# Nanobody mutants against a (2Fe-2S) ferredoxin domain-containing protein

The target was a (2Fe-2S) ferredoxin domain-containing protein from a Pyrinomonadaceae bacterium.

Target sequence: MSRMKKLAAHVLVCTHKTCQEQGAKKSLKELKRALKECVPEGELVLISKVKCLDQCGRGPVVAVYPAGVWYGKVDEVGARAIVKEHLCAGRVARELKILRELKTNEGA

Starting nanobody binder, numbered sequentially along the chain: QVQLQESGGGLVQAGGSLRLSCAASGNISRIGSMGWYRQAPGKEREFVAGIDSDGTNYADSVKGRFTISRDNAKNTVYLQMNSLKPEDTAVYYCAAFRRYTVPAYWGQGTQVTVSS

Here is the predicted structure of the unmutated complex.
């Protein structure tokens, strides 16, 4: 099965200088580690490092799609929570700082 | 995309037991967790019990009295409710949460009434 046919989610991680000073590198590492533990075979969660998500000062910033949820102040504990609670169990990690939830399919 | 059908509600005397069932159908391959919530008249919906690959979780008010379980072959979750109290009276809703996304799927609800 090609990687695109397996693609289930896209996670954007801010790596701008300000987010790096707030620990984004450690948070990214923990995201990758935790995903190996719970993402089922046949599904791919693609992580993209992005330079700026225009939320400097509220980092580390992690955005999750297709959910459309933007998390702020994501440290290693928060990264683990995003993976286990949201990405794998399907529940938005409401204990974390949520910067925005984008609407999906609401008008359909 | 996911349909949930609850059953097993009804009227029961305090101290009695009921077993709720929730059968999931449709596009169920990405369900990451399922759970039970309840809503009493005039109150907000509250979490009761949940189950995922890491195990089970319960609201403090039902620990030791309620048990959530899952039959993967039937795509069904159960809520065994023992030692029922009048305070457990509510409409009970099944919820299913798909991985990677936000809209949960909800059943229609089943009424549980515990008489004193």
């Amino acid at each position: 099965m090609s990687r695109m046919k397996k693609l289930a989610a896209h996670v954007l991680v801010c790596t701008h200088k300000t987010c790096q000073e707030q620990g984004a590198k450690k948070s990214l590492k923990e995201l990758k580690r935790a995903l190996k533990e719970c993402v089922p075979e046949g599904e791919l969660v693609l992580i993209s490092k992005v330079k700026c998500l225009d939320q400097c000062g509220r980092g580390p910033v992690v955005a999750v799609y297709p959910a459309g949820v933007w998390y702020g102040k994501v440290d290693e504990v928060g990264a683990r929570a995003i993976v286990k609670e949201h990405l794998c169990a399907g529940r938005v990690a409401r204990e974390l700082k949520i910067l925005r939830e984008l609407k999906t399919n609401e008008g359909a | 995309q996911v349909q949930l059908q609850e059953s097993g509600g009804g009227l029961v005397q305090a101290g009695g037991s009921l077993r709720l069932s929730c059968a999931a159908s449709g596009n169920i391959s990405r369900i990451g967790s399922m759970g039970w919530y309840r809503q009493a008249p005039g109150k907000e919906r509250e979490f009761v019990a949940g189950i995922d690959s890491d195990g089970t979780n319960y609201a403090d008010s039902v620990k030791g009295r309620f048990t959530i379980s899952r039959d993967n072959a039937k795509n069904t979750v159960y809520l065994q409710m023992n030692s029922l109290k009048p305070e457990d009276t509510a409409v009970y809703y099944c919820a299913a949460f798909r991985r990677y996304t936000v809209p949960a799927y909800w059943g229609q609800g089943t009424q549980v009434t515990v008489s004193s």

All structures and effects described here were obtained by computation, and none by experiment.

## D54→S

With D54→S in the binder, the complex was predicted to be more stable than with the starting design. In CDR2, D54 had only grazed target K84, and the smaller, neutral serine made no lasting contact with the target. The contacts therefore did not explain the gain. The swap was carried forward, and this mutant became the best design so far.

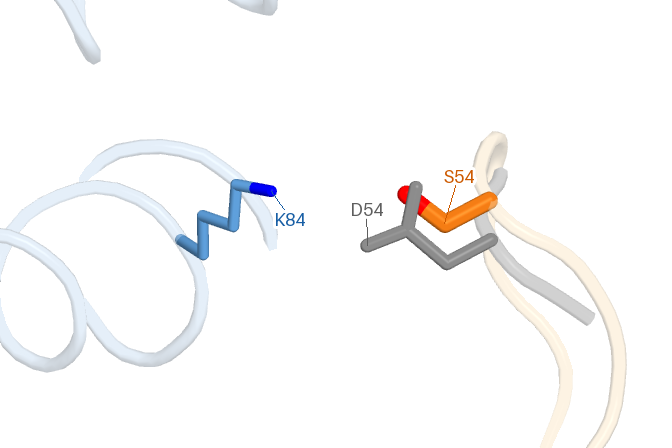
Binder swap D54→S near target K84, with the old side chain in gray, the new one in orange and target residues in blue. These views use one predicted model apiece and draw its polar contacts as dashes; the text follows the consensus of the predictions, so the two can differ.

## V102→L

The CDR3 swap V102→L was predicted to be unfavorable relative to the best design so far. Valine had lightly touched target A67, H86 and V92, whereas the longer leucine packed against A67 and V92. However, backbone hydrogen bonds were lost between binder S33 and target A89, and between binder Y100 and target A67. The extra bulk may have nudged both loops out of register, and valine was retained.

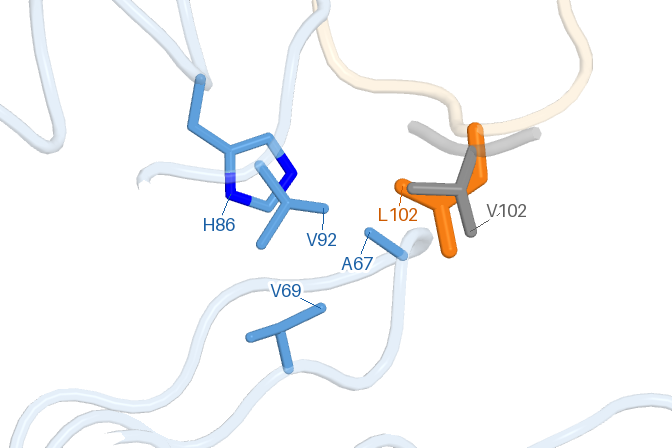
Binder swap V102→L with target A67, V69, H86 and V92.

## D52→Y

After D52→Y, the binder was expected to bind far more loosely. D52, in CDR2, had formed a salt bridge with target R91, and the mutant could not be placed reliably on the target. Tyrosine probably failed because it removed the negative charge facing the arginine and added a large ring. Aspartate was kept.

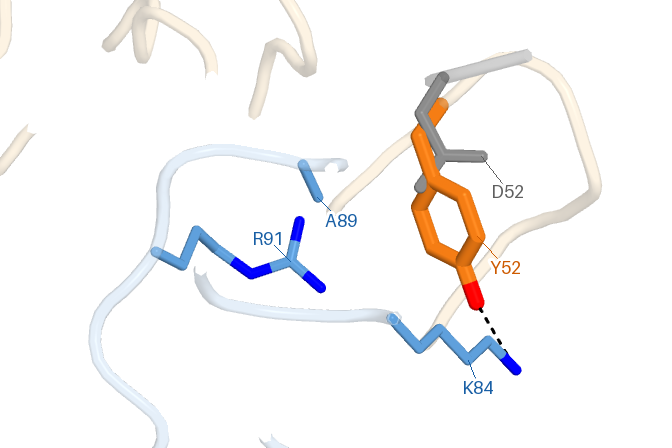
Binder swap D52→Y with target K84, A89 and R91.

## S33→E

Swapping in S33→E gave a much weaker predicted binder, and the swap was dropped. S33, in CDR1, had lain against target A89, bonded to that residue's backbone through both its own backbone and its hydroxyl, and hydrogen-bonded to target R91. No dependable pose emerged for the mutant. Although glutamate can pair with arginine, it was presumably a poor substitute for a small hydroxyl held so close to the target's main chain.

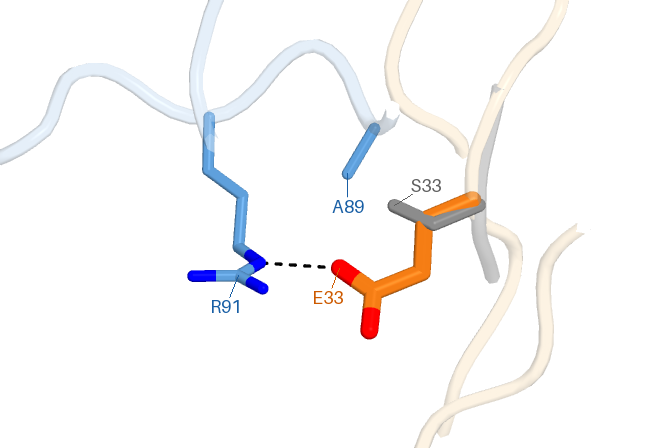
Binder swap S33→E with target A89 and R91.

## G32→I

With G32→I, the modelled complex was far less stable. G32, in CDR1, had just brushed the helical target residues C88 and A89, and the mutant's position on the target was uncertain. A bulky, branched side chain may have crowded the helix or restricted a backbone shape that glycine allows. Glycine stayed in place.

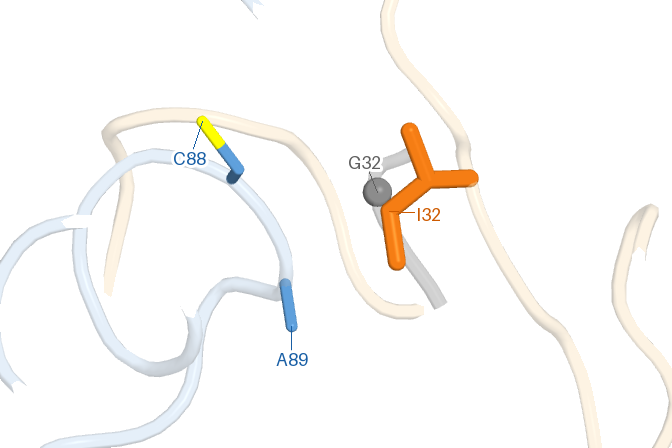
Binder swap G32→I with target C88 and A89.

## Y100→I

The prediction for Y100→I was strongly unfavorable. Y100, in CDR3, had nestled against target A8, A9, E43, V45 and L87, hydrogen-bonded to E43 and paired its backbone with those of A67 and L87. The isoleucine mutant had no reliable binding mode and was discarded. Isoleucine is hydrophobic, but it lacks the reach, flat ring and polar tip that apparently suited this largely nonpolar patch with an acid at its side.

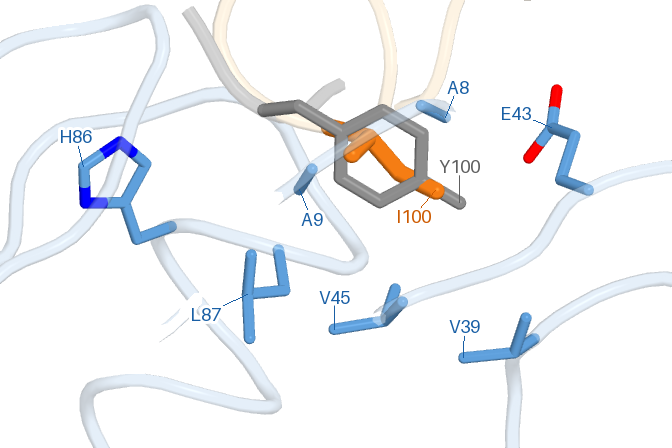
Binder swap Y100→I with target A8, A9, V39, E43, V45, H86 and L87.

## Y100→F

After Y100→F, predicted binding was far looser than for the best design so far. Phenylalanine preserved the ring and removed only the hydroxyl, yet this mutant could not be docked with confidence either. This suggested that the tyrosine's hydrogen bond to target E43 mattered alongside its packing. The swap was not kept.

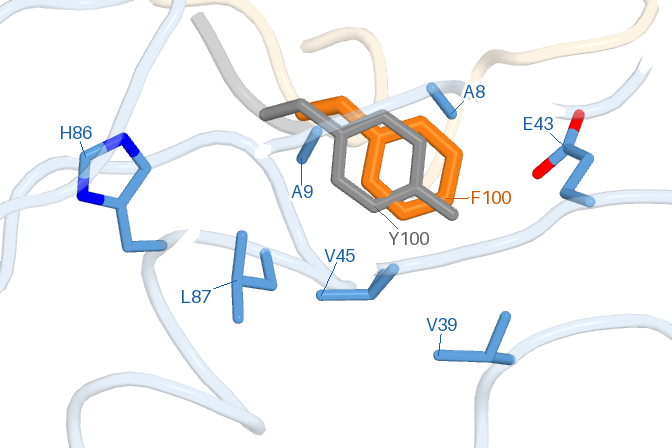
Binder swap Y100→F with target A8, A9, V39, E43, V45, H86 and L87.

## Y100→K

Swapping in Y100→K left a much weaker binder in the prediction, and tyrosine was retained. Lysine could in principle have paired with target E43, but no trustworthy pose was found. Its slender, flexible chain was probably unable to cover target A8, A9, V45 and L87 as the ring had.

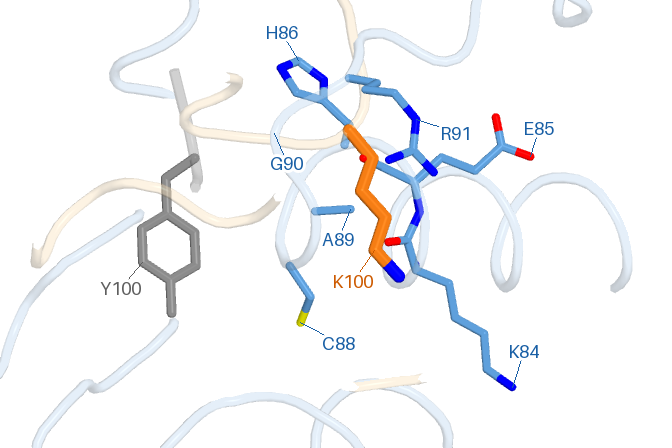
Binder swap Y100→K, laid onto the earlier design's pose, with target K84, E85, H86, C88, A89, G90 and R91.

## G32→A

With G32→A, the complex was computed to be less stable. Where glycine had only skimmed target C88 and A89, alanine rested against A89, and binder R30 gained packing against target E43. In exchange, binder S33 lost its packing and its backbone-to-backbone hydrogen bond with A89, and binder R99 lost its packing against target L87. Even a methyl group seemed enough to hold CDR1 off the helix, and the swap was set aside.

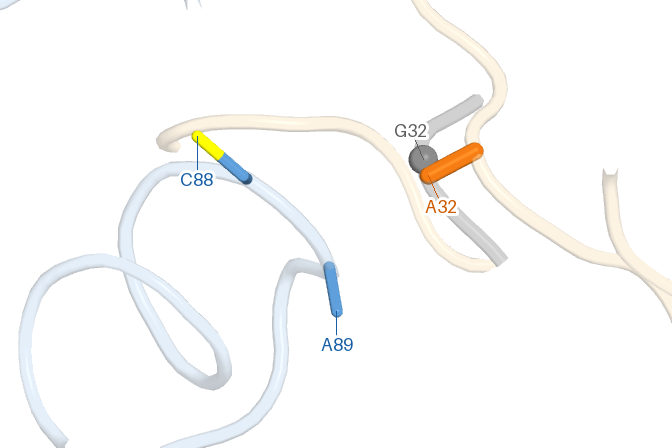
Binder swap G32→A with target C88 and A89.

## S33→Q

S33→Q was predicted to be highly unfavorable for binding and was not adopted. Glutamine can donate and accept hydrogen bonds, but the mutant yielded no convincing pose in which to replace serine's bonds to target A89 and R91. Because a neutral amide fared as poorly as glutamate, side-chain length was a likelier problem than charge alone.

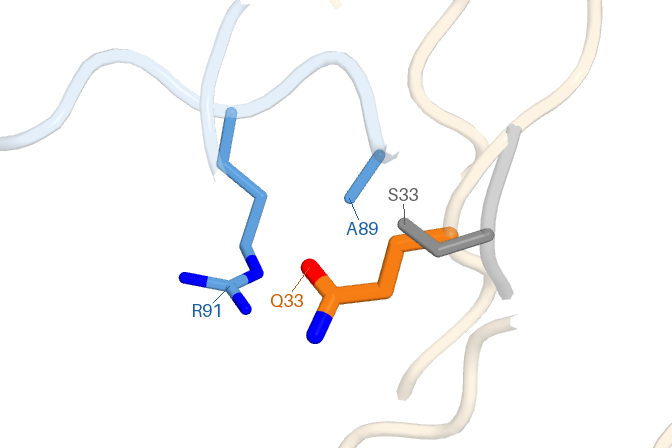
Binder swap S33→Q with target A89 and R91.

## Y100→R

After Y100→R, the binder was predicted to hold the target far more loosely. Arginine offered a flat, hydrogen-bonding end and a charge opposite to that of target E43, but the mutant's placement remained unresolved. Taken with the isoleucine, phenylalanine and lysine mutants, this implied that the site needed both an aromatic ring and a hydroxyl. Y100 was kept.

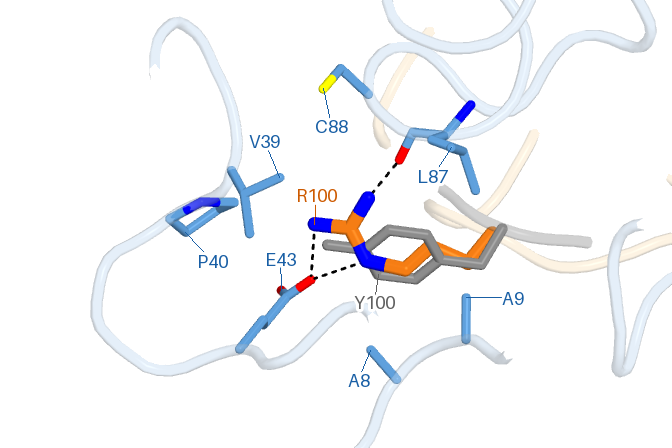
Binder swap Y100→R with target A8, A9, V39, P40, E43, L87 and C88.

## P103→E

Swapping in P103→E produced a much stronger predicted binder. Neither proline nor glutamate at this CDR3 position touched the target consistently, but other contacts shifted. Binder Y100 exchanged its backbone pairing with target A67 and L87 for a backbone hydrogen bond to target H86. Binder V102 gained packing against H86, and binder R30 against target E43.

Removing the rigid proline may have let CDR3 settle more comfortably, although this effect was not separated from that of the added charge. The mutant, now carrying D54→S/P103→E, became the best design so far.

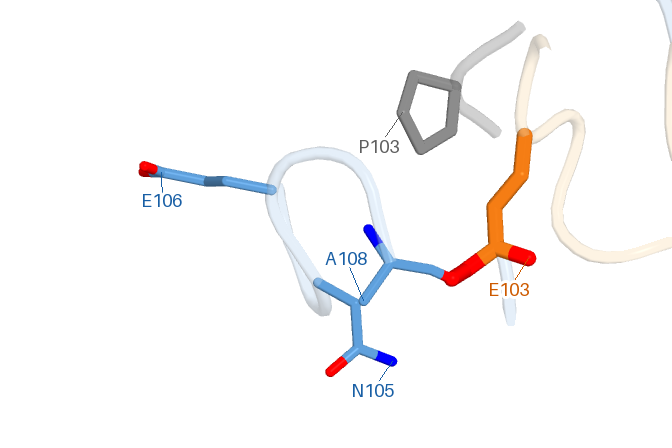
Binder swap P103→E with target N105, E106 and A108.

## R99→Y

With R99→Y, the complex was predicted to be far less stable than with the new best design. R99, in CDR3, had lain along target P40, L87 and C88 and formed a salt bridge with target E43. Tyrosine kept the packing against P40 and C88 but lost the L87 contact and the salt bridge, while binder R30 lost its packing against target A8 and E43. The site appeared to favor a long side chain ending in a positive charge, and arginine was retained.

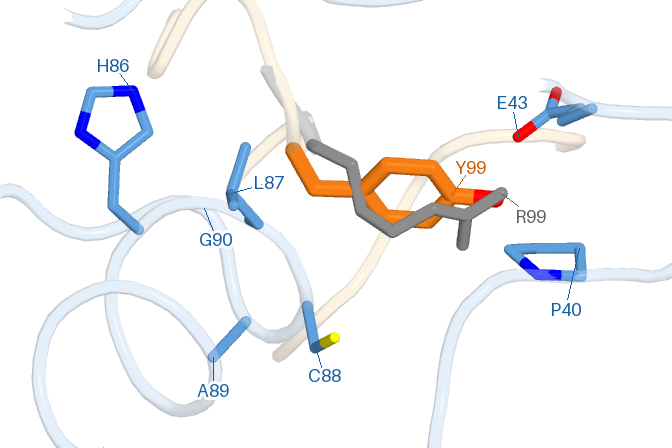
Binder swap R99→Y with target P40, E43, H86, L87, C88, A89 and G90.

## S33→D

The computed effect of S33→D was strongly unfavorable. Aspartate preserved the packing and backbone pairing with target A89 and turned the hydrogen bond to target R91 into a salt bridge. However, it lost serine's side-chain bond to the A89 backbone, which a carboxylate, unable to donate a hydrogen bond, may have been ill suited to replace. The new salt bridge apparently did not compensate, and serine stayed.

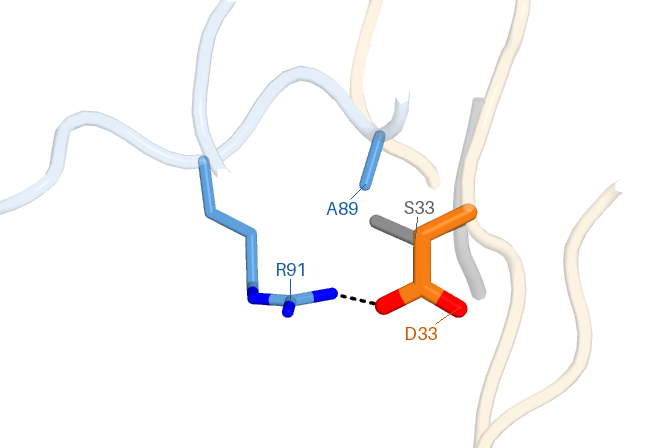
Binder swap S33→D with target A89 and R91.

## G32→M

After G32→M, the binder was expected to bind much more loosely. Methionine made the firm contact with target A89 that glycine lacked, and binder R99 gained hydrogen bonds to the backbones of target C38 and L87. However, binder S33 again lost its backbone pairing with A89, and binder R30 lost its packing against target A8 and E43. As with alanine and isoleucine, a side chain here probably disturbed the close approach of CDR1, and the swap was dropped.

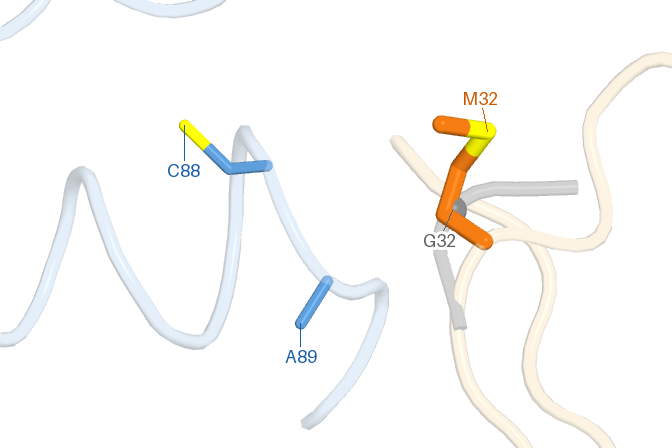
Binder swap G32→M with target C88 and A89.

## S29→A

Swapping in S29→A left predicted binding about the same. Neither serine nor alanine at this CDR1 position made a persistent contact with the target, so the hydroxyl appeared dispensable. The best design so far kept its serine.

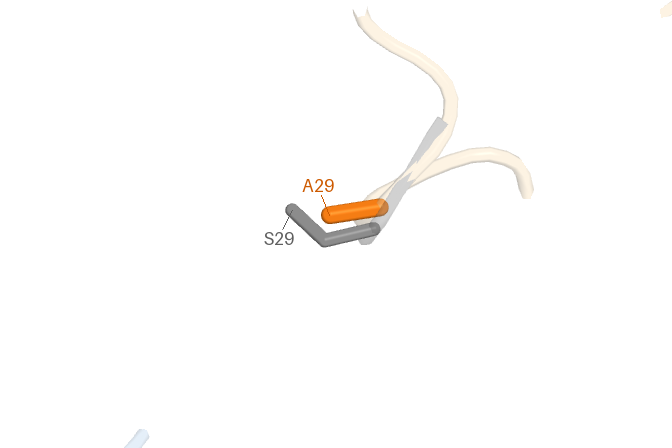
Binder swap S29→A, with no target residue close enough to be drawn.

## S33→V

With S33→V, the modelled complex was much less stable, and the swap was not carried forward. Valine kept the backbone pairing with target A89 and packed against A89 and R91, but it could not form serine's side-chain hydrogen bonds. Binder D52 also lost its salt bridge with target R91, and binder R30 its packing against target E43. Together, the mutants at this position pointed to a need for both small size and a hydroxyl.

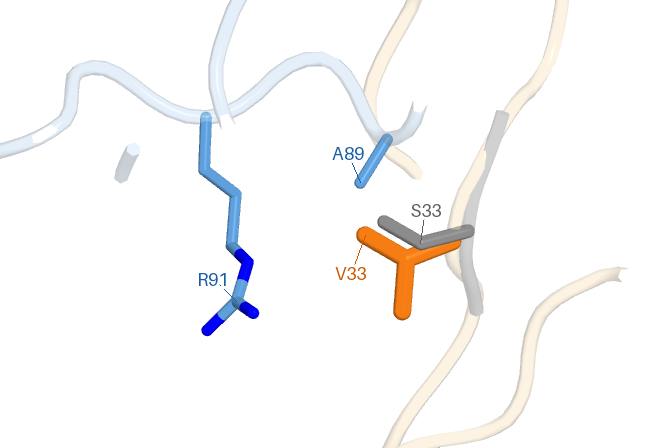
Binder swap S33→V with target A89 and R91.

## T101→N

T101→N was predicted to be unfavorable. T101, in CDR3, had made only glancing contact with the target loop residues P66 and A67. Asparagine packed against P66, and binder V102 gained packing against A67, so the contacts did not account for the decline. Threonine was retained.

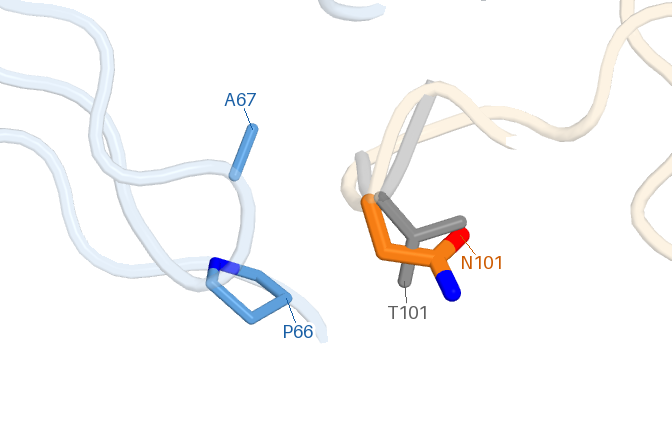
Binder swap T101→N with target P66 and A67.

## R30→N

After R30→N, the binder was predicted to bind more loosely. R30, in CDR1, had leaned against target A8 and E43 and formed a salt bridge with E43, whereas the shorter, neutral asparagine scarcely reached that glutamate. The loss of both reach and charge was the likely cause, and arginine was kept.

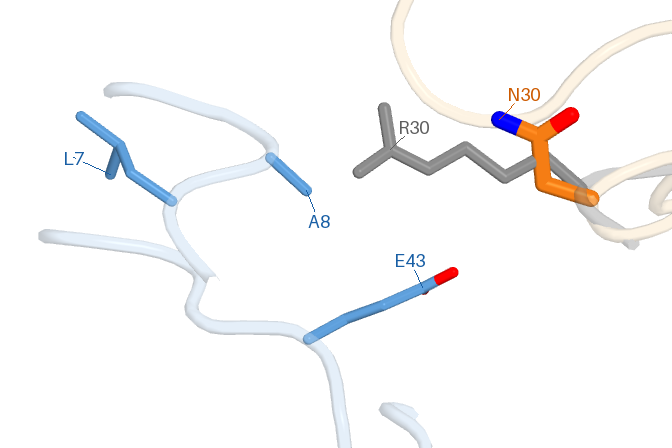
Binder swap R30→N with target L7, A8 and E43.

## The best design and what the predictions favor

The best design overall carried D54→S/P103→E. It was predicted to bind far better than the starting nanobody, and its interface was modelled with confidence.

Final sequence: QVQLQESGGGLVQAGGSLRLSCAASGNISRIGSMGWYRQAPGKEREFVAGIDSSGTNYADSVKGRFTISRDNAKNTVYLQMNSLKPEDTAVYYCAAFRRYTVEAYWGQGTQVTVSS

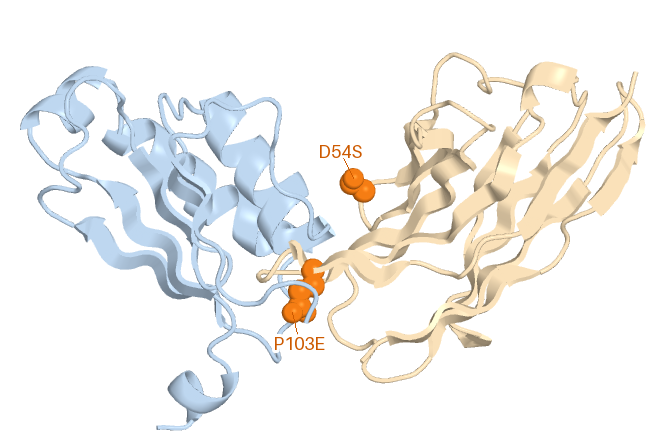
The whole final complex, with the target in pale blue, the binder in pale orange and the side chains that differ from the start as orange spheres.

The predictions favored a binder that engaged both target E43, with its nonpolar surroundings, and the target stretch from H86 to V92. Around E43, they favored long, positively charged arginines at binder positions 30 and 99. They also favored tyrosine at binder position 100, which covered target A8, A9, V45 and L87 while hydrogen-bonding to E43.

Along the other stretch, the preferred binder residues were glycine at 32 for a close approach, serine at 33 for hydrogen bonds to target A89 and R91, and aspartate at 52 for the salt bridge with R91. Binder F97, which was never varied, lay against target G90 and R91. At binder position 102, valine contacted target H86, G90, R91 and V92 in the final model and had earlier been preferred to leucine.

Both predicted gains, serine at binder position 54 and glutamate in place of proline at 103, came from residues with little or no direct contact. The predictions argued against adding bulk at binder positions 32, 33 and 102, removing the charges at 30, 52 and 99, or giving up either the ring or the hydroxyl of Y100. They also disfavored gaining new packing at the expense of existing hydrogen bonds and salt bridges.